# Fitting a helical minibinder to shikimate kinase

The site on this shikimate kinase from Acidimicrobiales poses a mixed chemical problem. Hydrophobic side chains lie among glutamates, arginines and exposed loop backbone, so a binder has to cover nonpolar surface without leaving nearby polar groups buried and unpaired. All structures and all gains or losses described here are computational estimates, not measurements.

Target sequence: MKENIVLTGFMGTGKSVVGRKLSDLLHMDFLDTDEEIEKQHGPIEEIFRIHGEQFFRECEKEISQRLSNYANTVIATGGGLMINKQNADLLSSSGRVFCLNASLEEIINRLDRSEGISVRPLLHSEDKLSTMKALLEERKMYYEKFEQVLTDGKSATVVAEEIYNRINNDDI

Starting binder, 70 residues: MSEEERRRVLREAREDYERAVREAEERGISFNPEEYASALREGIEGVSTEEEAEELARRVFRFFVRIVFL

Predicted complex (target, then binder):
Amino acid sequence: MKENIVLTGFMGTGKSVVGRKLSDLLHMDFLDTDEEIEKQHGPIEEIFRIHGEQFFRECEKEISQRLSNYANTVIATGGGLMINKQNADLLSSSGRVFCLNASLEEIINRLDRSEGISVRPLLHSEDKLSTMKALLEERKMYYEKFEQVLTDGKSATVVAEEIYNRINNDDI
Amino acid sequence: MSEEERRRVLREAREDYERAVREAEERGISFNPEEYASALREGIEGVSTEEEAEELARRVFRFFVRIVFL
């Protein structure tokens, strides 16, 4: 078994919640890359507002390099982090990668519950739905190379247990 | 909340949004800026203070960043 477990996938697939539960099952440490970046640089929306996207991507590169030297850690990654080939190579070399998968409909439902009613007009606008669909399609080719875990209709506990069983039942 | 306060919140949110839209367009992602502005105006109708409106604008911007860039 490799030393780390890496969770990737589009926003709203439950990476952090599943990752925390999985780390408990495996008795491993847990880290979320977006949370680590925020600890160092402040809220991500402020990073984007003040410094822009390129600076945030450099933060992702830095944390990927650092975490690739970790062991026995479940790492939940931000949705865009593993799209970068260098980040993906670094973290894949550190452990086994699982991509949490969900339909666009399920992702939207989960975001509705987590973001609250005040952003609902933006979440359901035609322009935003087209943007999310396009982004998901753009990222699909990058996510497809990782081991897939379907999350539709499953609780985070069930998803974490499924991953745990794959890790412990694989004899190779 | 006064009309002046509402216009200020919308203006400041527009400035943040315009930079983010430019970066999204560099990636080939197209946005309709009027749809964003309309959605924010609708959301602000549901709040009663400038502080609440400013917090809403920040959350809408955070959500926009998450769906486009994260």

The binder has three helices. Its third helix and C-terminus make most of the contacts, while helix 1 lies near target R49 and E53 and helix 2 near target L122. Each candidate is made from the working design, the best so far, and compared with it.

## D16W/V60Y

D16W/V60Y renders the binder more potent at binding the target in the prediction. On helix 1, tryptophan keeps the aspartate's contact with target R49, offering a broad ring to the arginine. On helix 3, valine touches only target L122, whereas tyrosine also reaches I117. Binder I29 picks up target L135, although binder F63 and I67 lose target K128 and binder L70 loses target F48. Better coverage of nonpolar surface is a plausible explanation, but the two replacements cannot be separated. Both enter the working design.

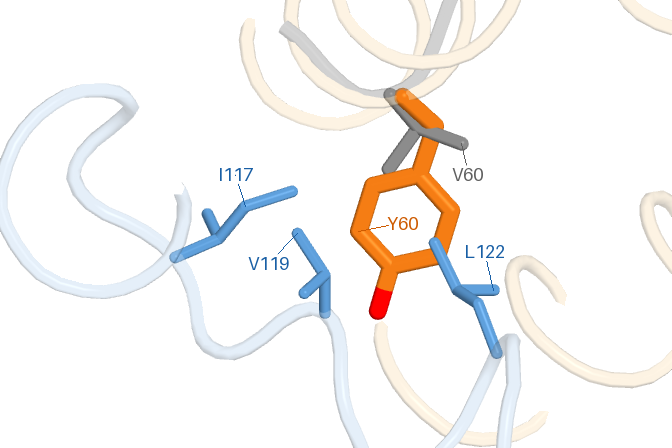
V60Y beside target I117, V119 and L122, with the old side chain in gray, the new one in orange and target residues in blue. The close-ups each come from a single predicted structure, whose polar contacts are dashed; only those that persist from model to model count as bonds in the text.

## W16F/E23R/R58Q

With W16F/E23R/R58Q, affinity for the target will probably decrease sharply. The binder can no longer be placed reliably, so only the old contacts can guide us. On helix 1, W16 rests against target R49 and E23 hydrogen bonds to the backbone of target E53; R58, on helix 3, only grazes target E46. Arginine cannot stand in for a carboxylate as a hydrogen bond acceptor, which makes E23R one suspect. The working design stays.

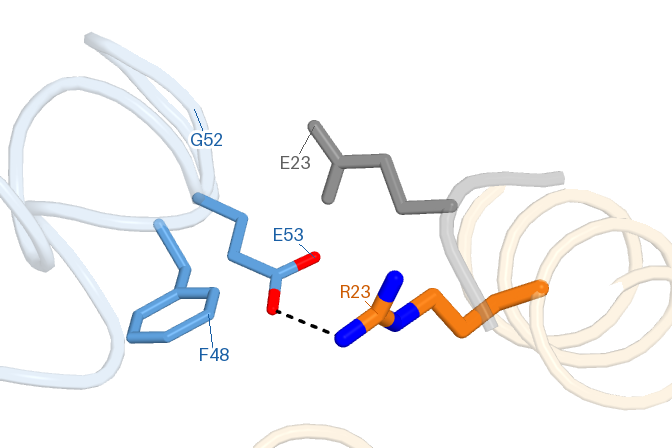
E23R with target F48, G52 and E53.

## N32D/Y60A/I67L

Applied to this binder, N32D/Y60A/I67L is predicted to be strongly detrimental to binding. No dependable complex emerges. The loop residue N32 has no lasting contact to lose, but Y60 covers target I117 and L122, and I67, also on helix 3, touches target M11 and M132. Alanine removes nearly all of the tyrosine's surface, a far larger change than exchanging isoleucine for its isomer, and may be the main cost. The candidate is dropped.

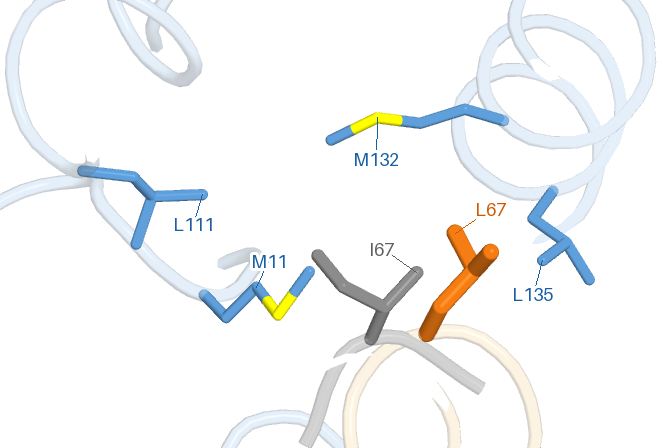
I67L among target M11, L111, M132 and L135.

## W16Q/I29R/F31K

If the binder undergoes W16Q/I29R/F31K, its complex with the target is expected to form much less readily. In the working design, W16 meets target R49, while I29 and F31, in the loop after helix 1, lie against target L135 and T131. All three become polar, and the binding mode turns uncertain. Putting charges against largely nonpolar surface probably costs hydration energy with little in return. None is kept.

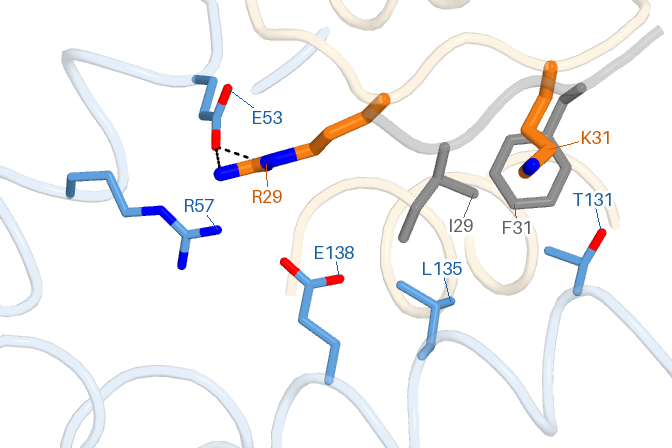
I29R and F31K with target E53, R57, T131, L135 and E138.

## W16K/R19I/F31S/L70Y

The candidate carrying W16K/R19I/F31S/L70Y is predicted to bind more weakly than the working design. Its placement is unresolved, and there are several possible causes. Lysine brings a like charge toward target R49, isoleucine cannot make R19's hydrogen bond to that residue's backbone, and serine offers target T131 little surface. Tyrosine also adds bulk at the C-terminus, where L70 touches target I44 and F56 and bonds through its backbone to G79, G80 and R139. The working design is unchanged.

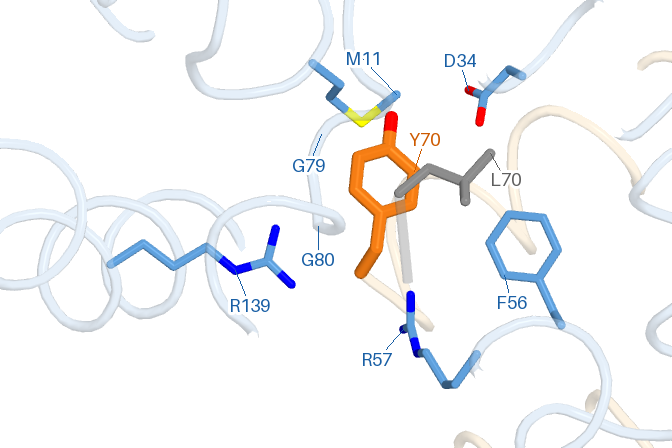
L70Y with target M11, D34, F56, R57, G79, G80 and R139.

## R62N/F69N

R62N/F69N renders the binder less potent in the model. On helix 3, R62 forms salt bridges with target E38 and E45, while F69 lies against target F48 and E53 and uses its backbone to bond to R57 and R139. Asparagine supplies neither the arginine's reach and charge nor the phenylalanine's ring. Either loss could explain why no convincing complex is found, and both replacements are discarded.

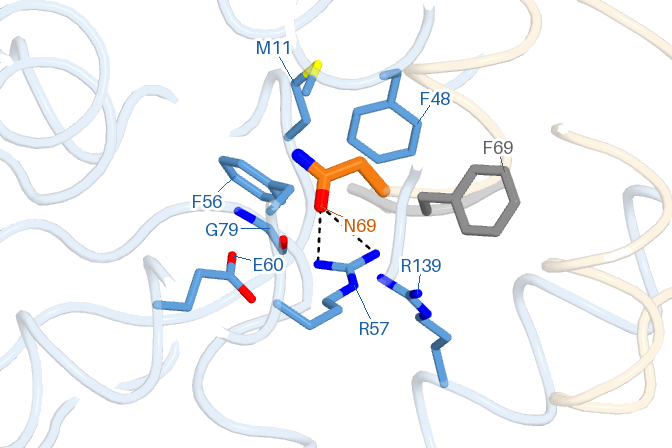
F69N with target M11, F48, F56, R57, E60, G79 and R139.

## R59E/R66K/I67L

In the event of R59E/R66K/I67L, affinity will probably increase. All three lie on helix 3. Leucine keeps the isoleucine's contacts with target M11 and M132 and adds L135, perhaps because branching farther from the backbone suits this hydrophobic pocket. The other contacts do not explain a gain: position 59 goes from brushing target G116 and I117 to having no steady partner, and K66 gives up the salt bridge with target E115 and only skims M11. All three are carried forward. Leucine is evidently acceptable at 67, so the earlier loss with I67L more likely came from Y60A or N32D.

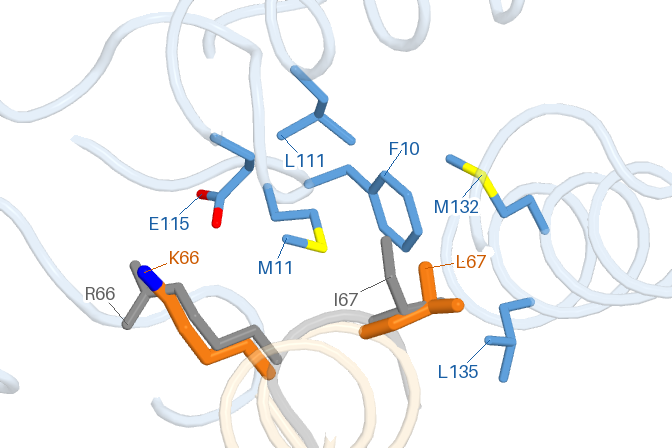
I67L and R66K with target F10, M11, L111, E115, M132 and L135.

## Y60F/R62L/F63L

In this binder, Y60F/R62L/F63L is predicted to be detrimental to binding. F60 holds target L122 and reaches I117, so it looks like a fair substitute. L62 touches target I44 and E45 but forfeits the salt bridges to E38 and E45. Next along helix 3, leucine retains target V119 and L122 but loses the phenylalanine's contacts with M11, L111, E115 and L123, and binder L67 slips off target L135. Binder K66 gains target M11 and a salt bridge to E115, and binder R58 gains target E45, apparently too little to compensate. The candidate is set aside.

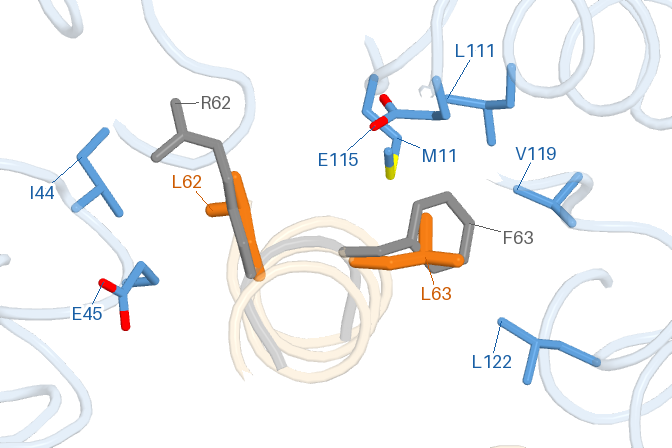
F63L and R62L with target M11, I44, E45, L111, E115, V119 and L122.

## Y60L/R62N

After Y60L/R62N, the modelled complex forms far less readily. The binder has no well-defined position once it trades the ring lying on target L122 and the arginine paired with target E38 and E45. R62N has now appeared in two losing candidates, which casts suspicion on it without clearing Y60L. The working design keeps Y60 and R62.

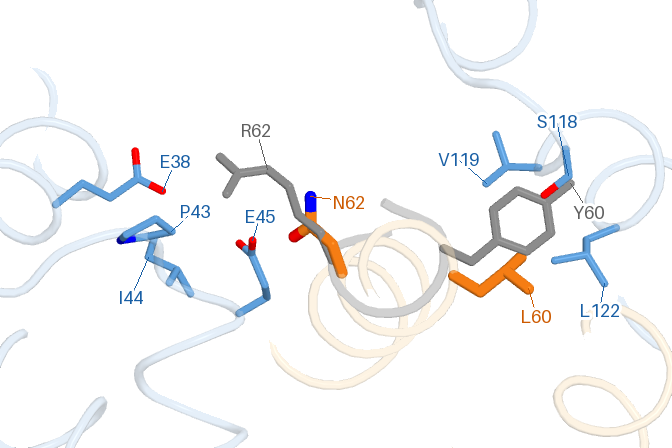
Y60L and R62N with target E38, P43, I44, E45, S118, V119 and L122.

## R19D/Y36D/R62I

With R19D/Y36D/R62I, the binder is computed to bind much more weakly than the working design. Again there is no trustworthy arrangement to inspect. Aspartate cannot donate R19's hydrogen bonds to the backbone of target R49 and I50, nor match Y36, on helix 2, in covering target L122 and K128. Isoleucine leaves target E38 and E45 without their cationic partner. Each helix is altered at a contact, so the blame cannot be assigned, and nothing is retained.

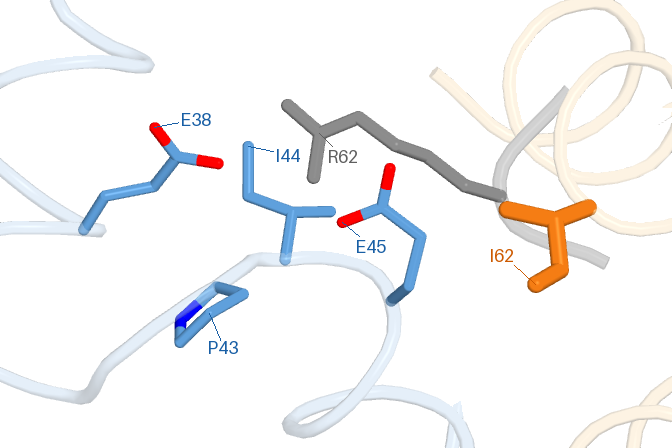
R62I with target E38, P43, I44 and E45.

## F63R/V65A

F63R/V65A is expected to render the binder much less potent. F63 sits in a mostly hydrophobic patch formed by target M11, L111, E115, V119, L122 and L123, and V65 touches target F48. Arginine might in principle pair with E115, but burying its charge among the other residues is probably expensive, and alanine offers F48 less surface. No credible bound structure results, and the candidate is dropped.

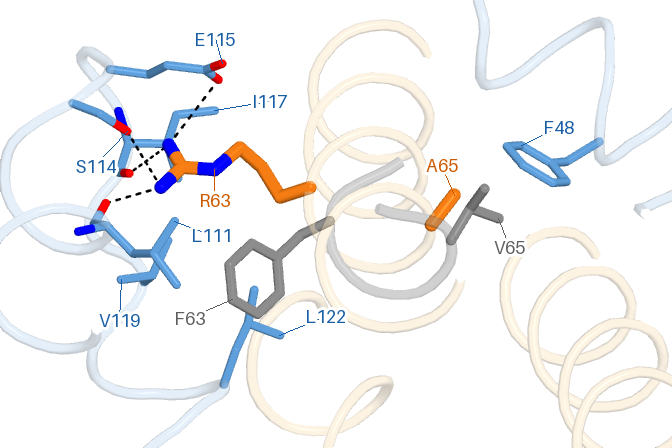
F63R and V65A with target F48, L111, S114, E115, I117, V119 and L122.

## Y17F/R19K/A39D/L70G

Given Y17F/R19K/A39D/L70G, affinity for the target will probably increase. The clearest new interaction is on helix 2, where alanine only brushes target P121 and L122, but aspartate rests on L122 and forms a salt bridge with K128. Position 17 has no steady target contact either way, and K19 loses the arginine's hydrogen bonds to the target backbone. G70 gives up target I44 and F56 and, in this model, the bond to R139, yet keeps its backbone bonds to G79 and G80. An unfavorable approach between binder E23 and target E53 also disappears. The new salt bridge may drive the gain, though it is not tested alone. All four join the working design.

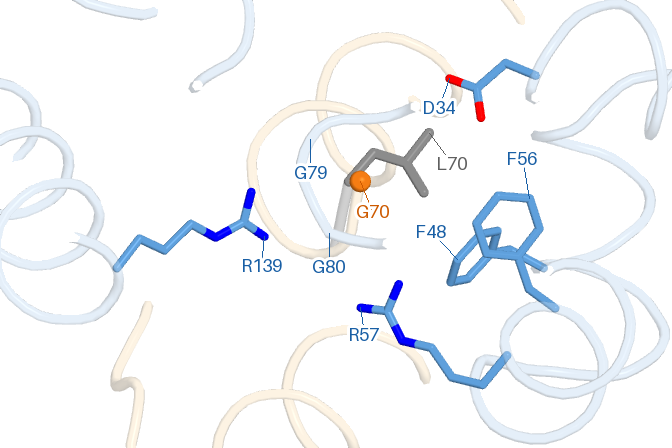
L70G with target D34, F48, F56, R57, G79, G80 and R139.

## F31L/G43L/L67W

Applied to the working design, F31L/G43L/L67W is predicted to be beneficial for binding. Leucine at 67 touches target F10, M11, M132 and L135. Tryptophan keeps these, extends to L104, I107 and L111, and hydrogen bonds to the backbone of M132, which suggests a pocket with room to spare and a partner for the indole NH. On helix 2, L43 reaches target L122 where glycine has no steady contact. L31 loses target L135 and hardly meets T131, a cost that the additions at 43 and 67 seem to outweigh. All three are carried forward.

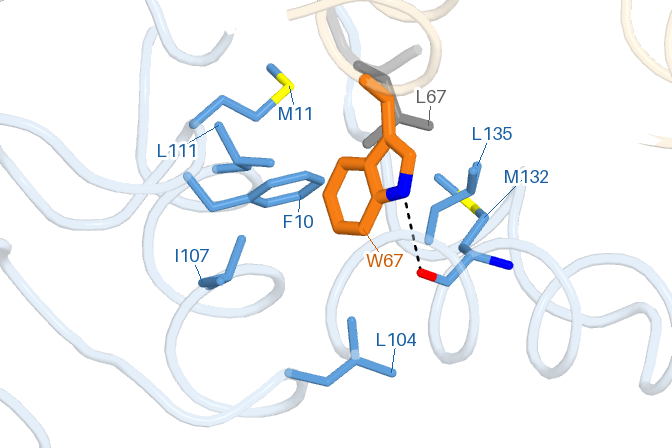
L67W among target F10, M11, L104, I107, L111, M132 and L135.

## R27E/F69H

If the binder undergoes R27E/F69H, the complex is predicted to form much less readily. Reversing the charge at 27, on helix 1, removes a like-charge approach to target R57 but breaks the salt bridge with target E53, and binder E23 now crowds that same glutamate. H69 keeps target F48 and its backbone bond to R139 but loses E53 and the bond to R57. Farther away, binder E35, K66 and W67 lose target K128, D34 and L135, respectively. Both replacements disturb the surroundings of target E53, a likely source of the loss, and neither is kept.

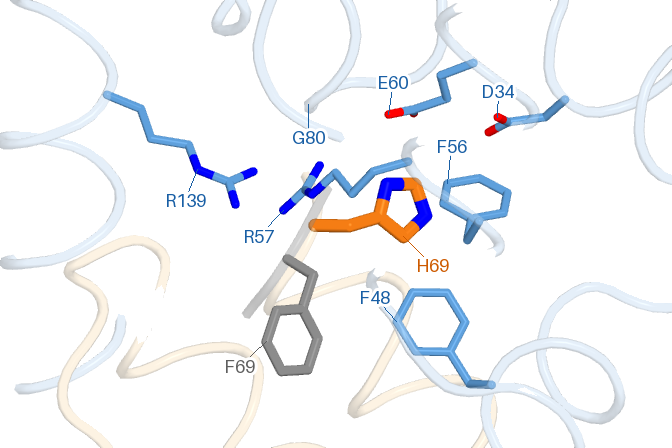
F69H with target D34, F48, F56, R57, E60, G80 and R139.

## K19E/D39E/E59D/F69L

The K19E/D39E/E59D/F69L candidate is predicted to bind far more weakly than the working design. E19 loses the lysine's light contact with target F48 through G52, and the shorter D59 withdraws from target I117, which E59 touches in the working design. E39 preserves the salt bridge to target K128. L69 keeps target F48 and both backbone bonds but loses E53. Binder G70 gains a bond to target R57, while binder W67 loses target L135. These modest shifts do not fully explain so large a drop, though the absence of phenylalanine at 69 is again suggestive. The working design stands.

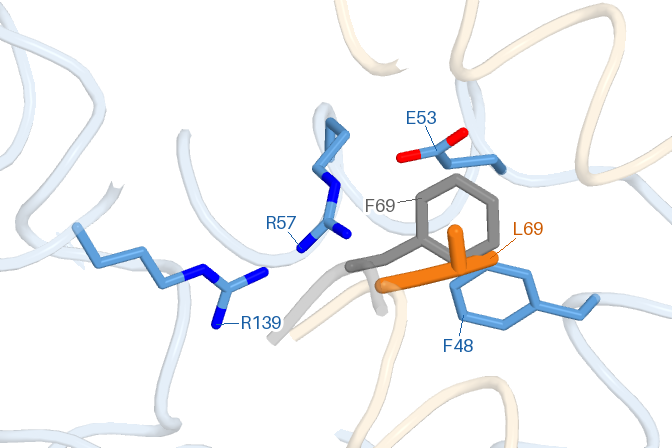
F69L with target F48, E53, R57 and R139.

## Y60F/F63V/G70L

Y60F/F63V/G70L renders the binder much less potent in the prediction. F60 keeps target I117 and L122, and L70 recovers target I44 and F56 with its backbone bonds intact. Valine at 63, however, touches target I117, V119 and L122 and cannot reach M11 and M132 as the phenylalanine does. Binder E23, L31 and Y36 gain contacts, but binder E59, K66 and W67 lose target I117, D34 and L135, respectively. An underfilled pocket at 63 would fit the earlier F63L result, although Y60F accompanies both. The candidate is discarded.

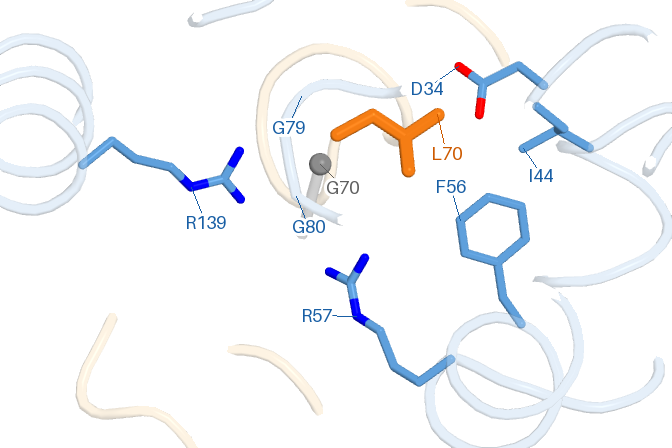
G70L with target D34, I44, F56, R57, G79, G80 and R139.

## K19R/E35M/G70D

In the event of K19R/E35M/G70D, affinity will probably decrease. R19 hydrogen bonds to the backbone of target R49, I50 and H51, where lysine makes only glancing contact. On helix 2, methionine relieves a like-charge approach to target D127 and lies against D127 and K128, but sacrifices the glutamate's hydrogen bond to S125. D70 touches target F10, M11 and G79 and bonds to the backbone of M11, G79 and G80, while binder W67 loses target L135. The added hydrogen bonds would not lead one to expect a loss; the cost of partly burying another carboxylate may offset them. None is kept.

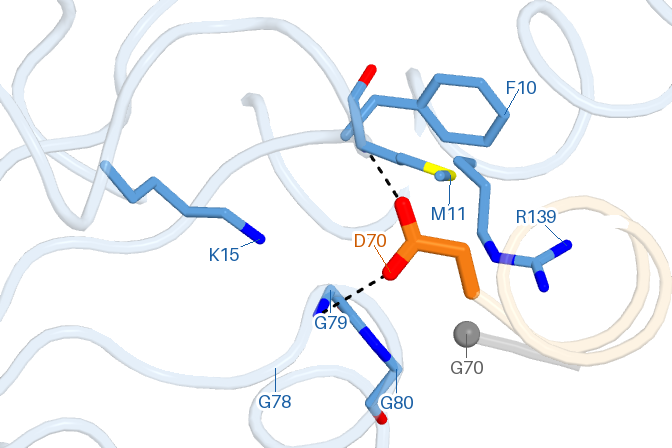
G70D with target F10, M11, K15, G78, G79, G80 and R139.

## The final design

The best design is the one produced by F31L/G43L/L67W. Relative to the start it carries D16W/Y17F/R19K/F31L/A39D/G43L/R59E/V60Y/R66K/I67W/L70G. It is predicted to bind far more strongly, and its modelled interface is well defined.

Final sequence: MSEEERRRVLREAREWFEKAVREAEERGISLNPEEYASDLRELIEGVSTEEEAEELAREYFRFFVKWVFG

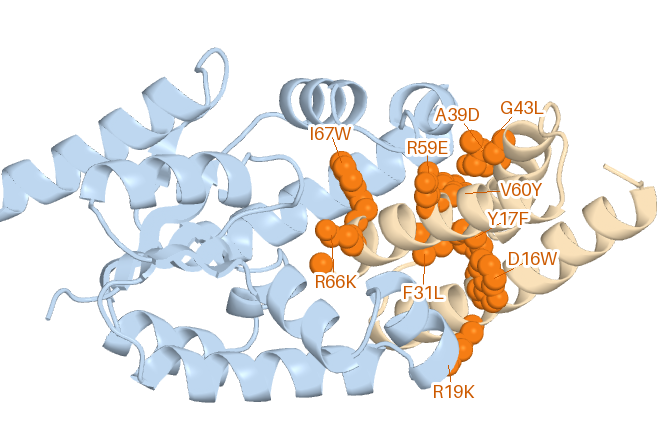
The final complex, with the target in pale blue, the binder in pale orange and the side chains that differ from the start as orange spheres.

## What this target wants from a binder

The replacements come in groups, so preferences at single positions remain inferences. The predictions favor an interface carried by large hydrophobic side chains on helix 3: W67 in the pocket lined by target F10, M11, L104, I107, L111, M132 and L135; F63 against target M11, V119 and M132; Y60 over target I117 and L122; and F61, V65 and F69 around target F48. Binder W16 on target R49, I29 on target L135 and L43 on target L122 extend this surface.

Around that core, they favor complementary charges: binder R62 for target E38 and E45, R27 for target E53, D39 for target K128 and K66 for target D34. Binder E23 and E35 provide hydrogen bond acceptors for the target's E53 backbone and S125. The C-terminus holds target R57, G79, G80 and R139 through its backbone, so glycine is enough at 70.

The changes to avoid are those that recur in weaker predictions: shrinking or charging F63, replacing F69, removing the ring at 60, neutralizing R62, and putting an acid at 19 or polar residues at 16 and 31. Extra contacts alone do not guarantee a gain, and the predictions favor adding them while the aromatic core and its salt bridges stay in place.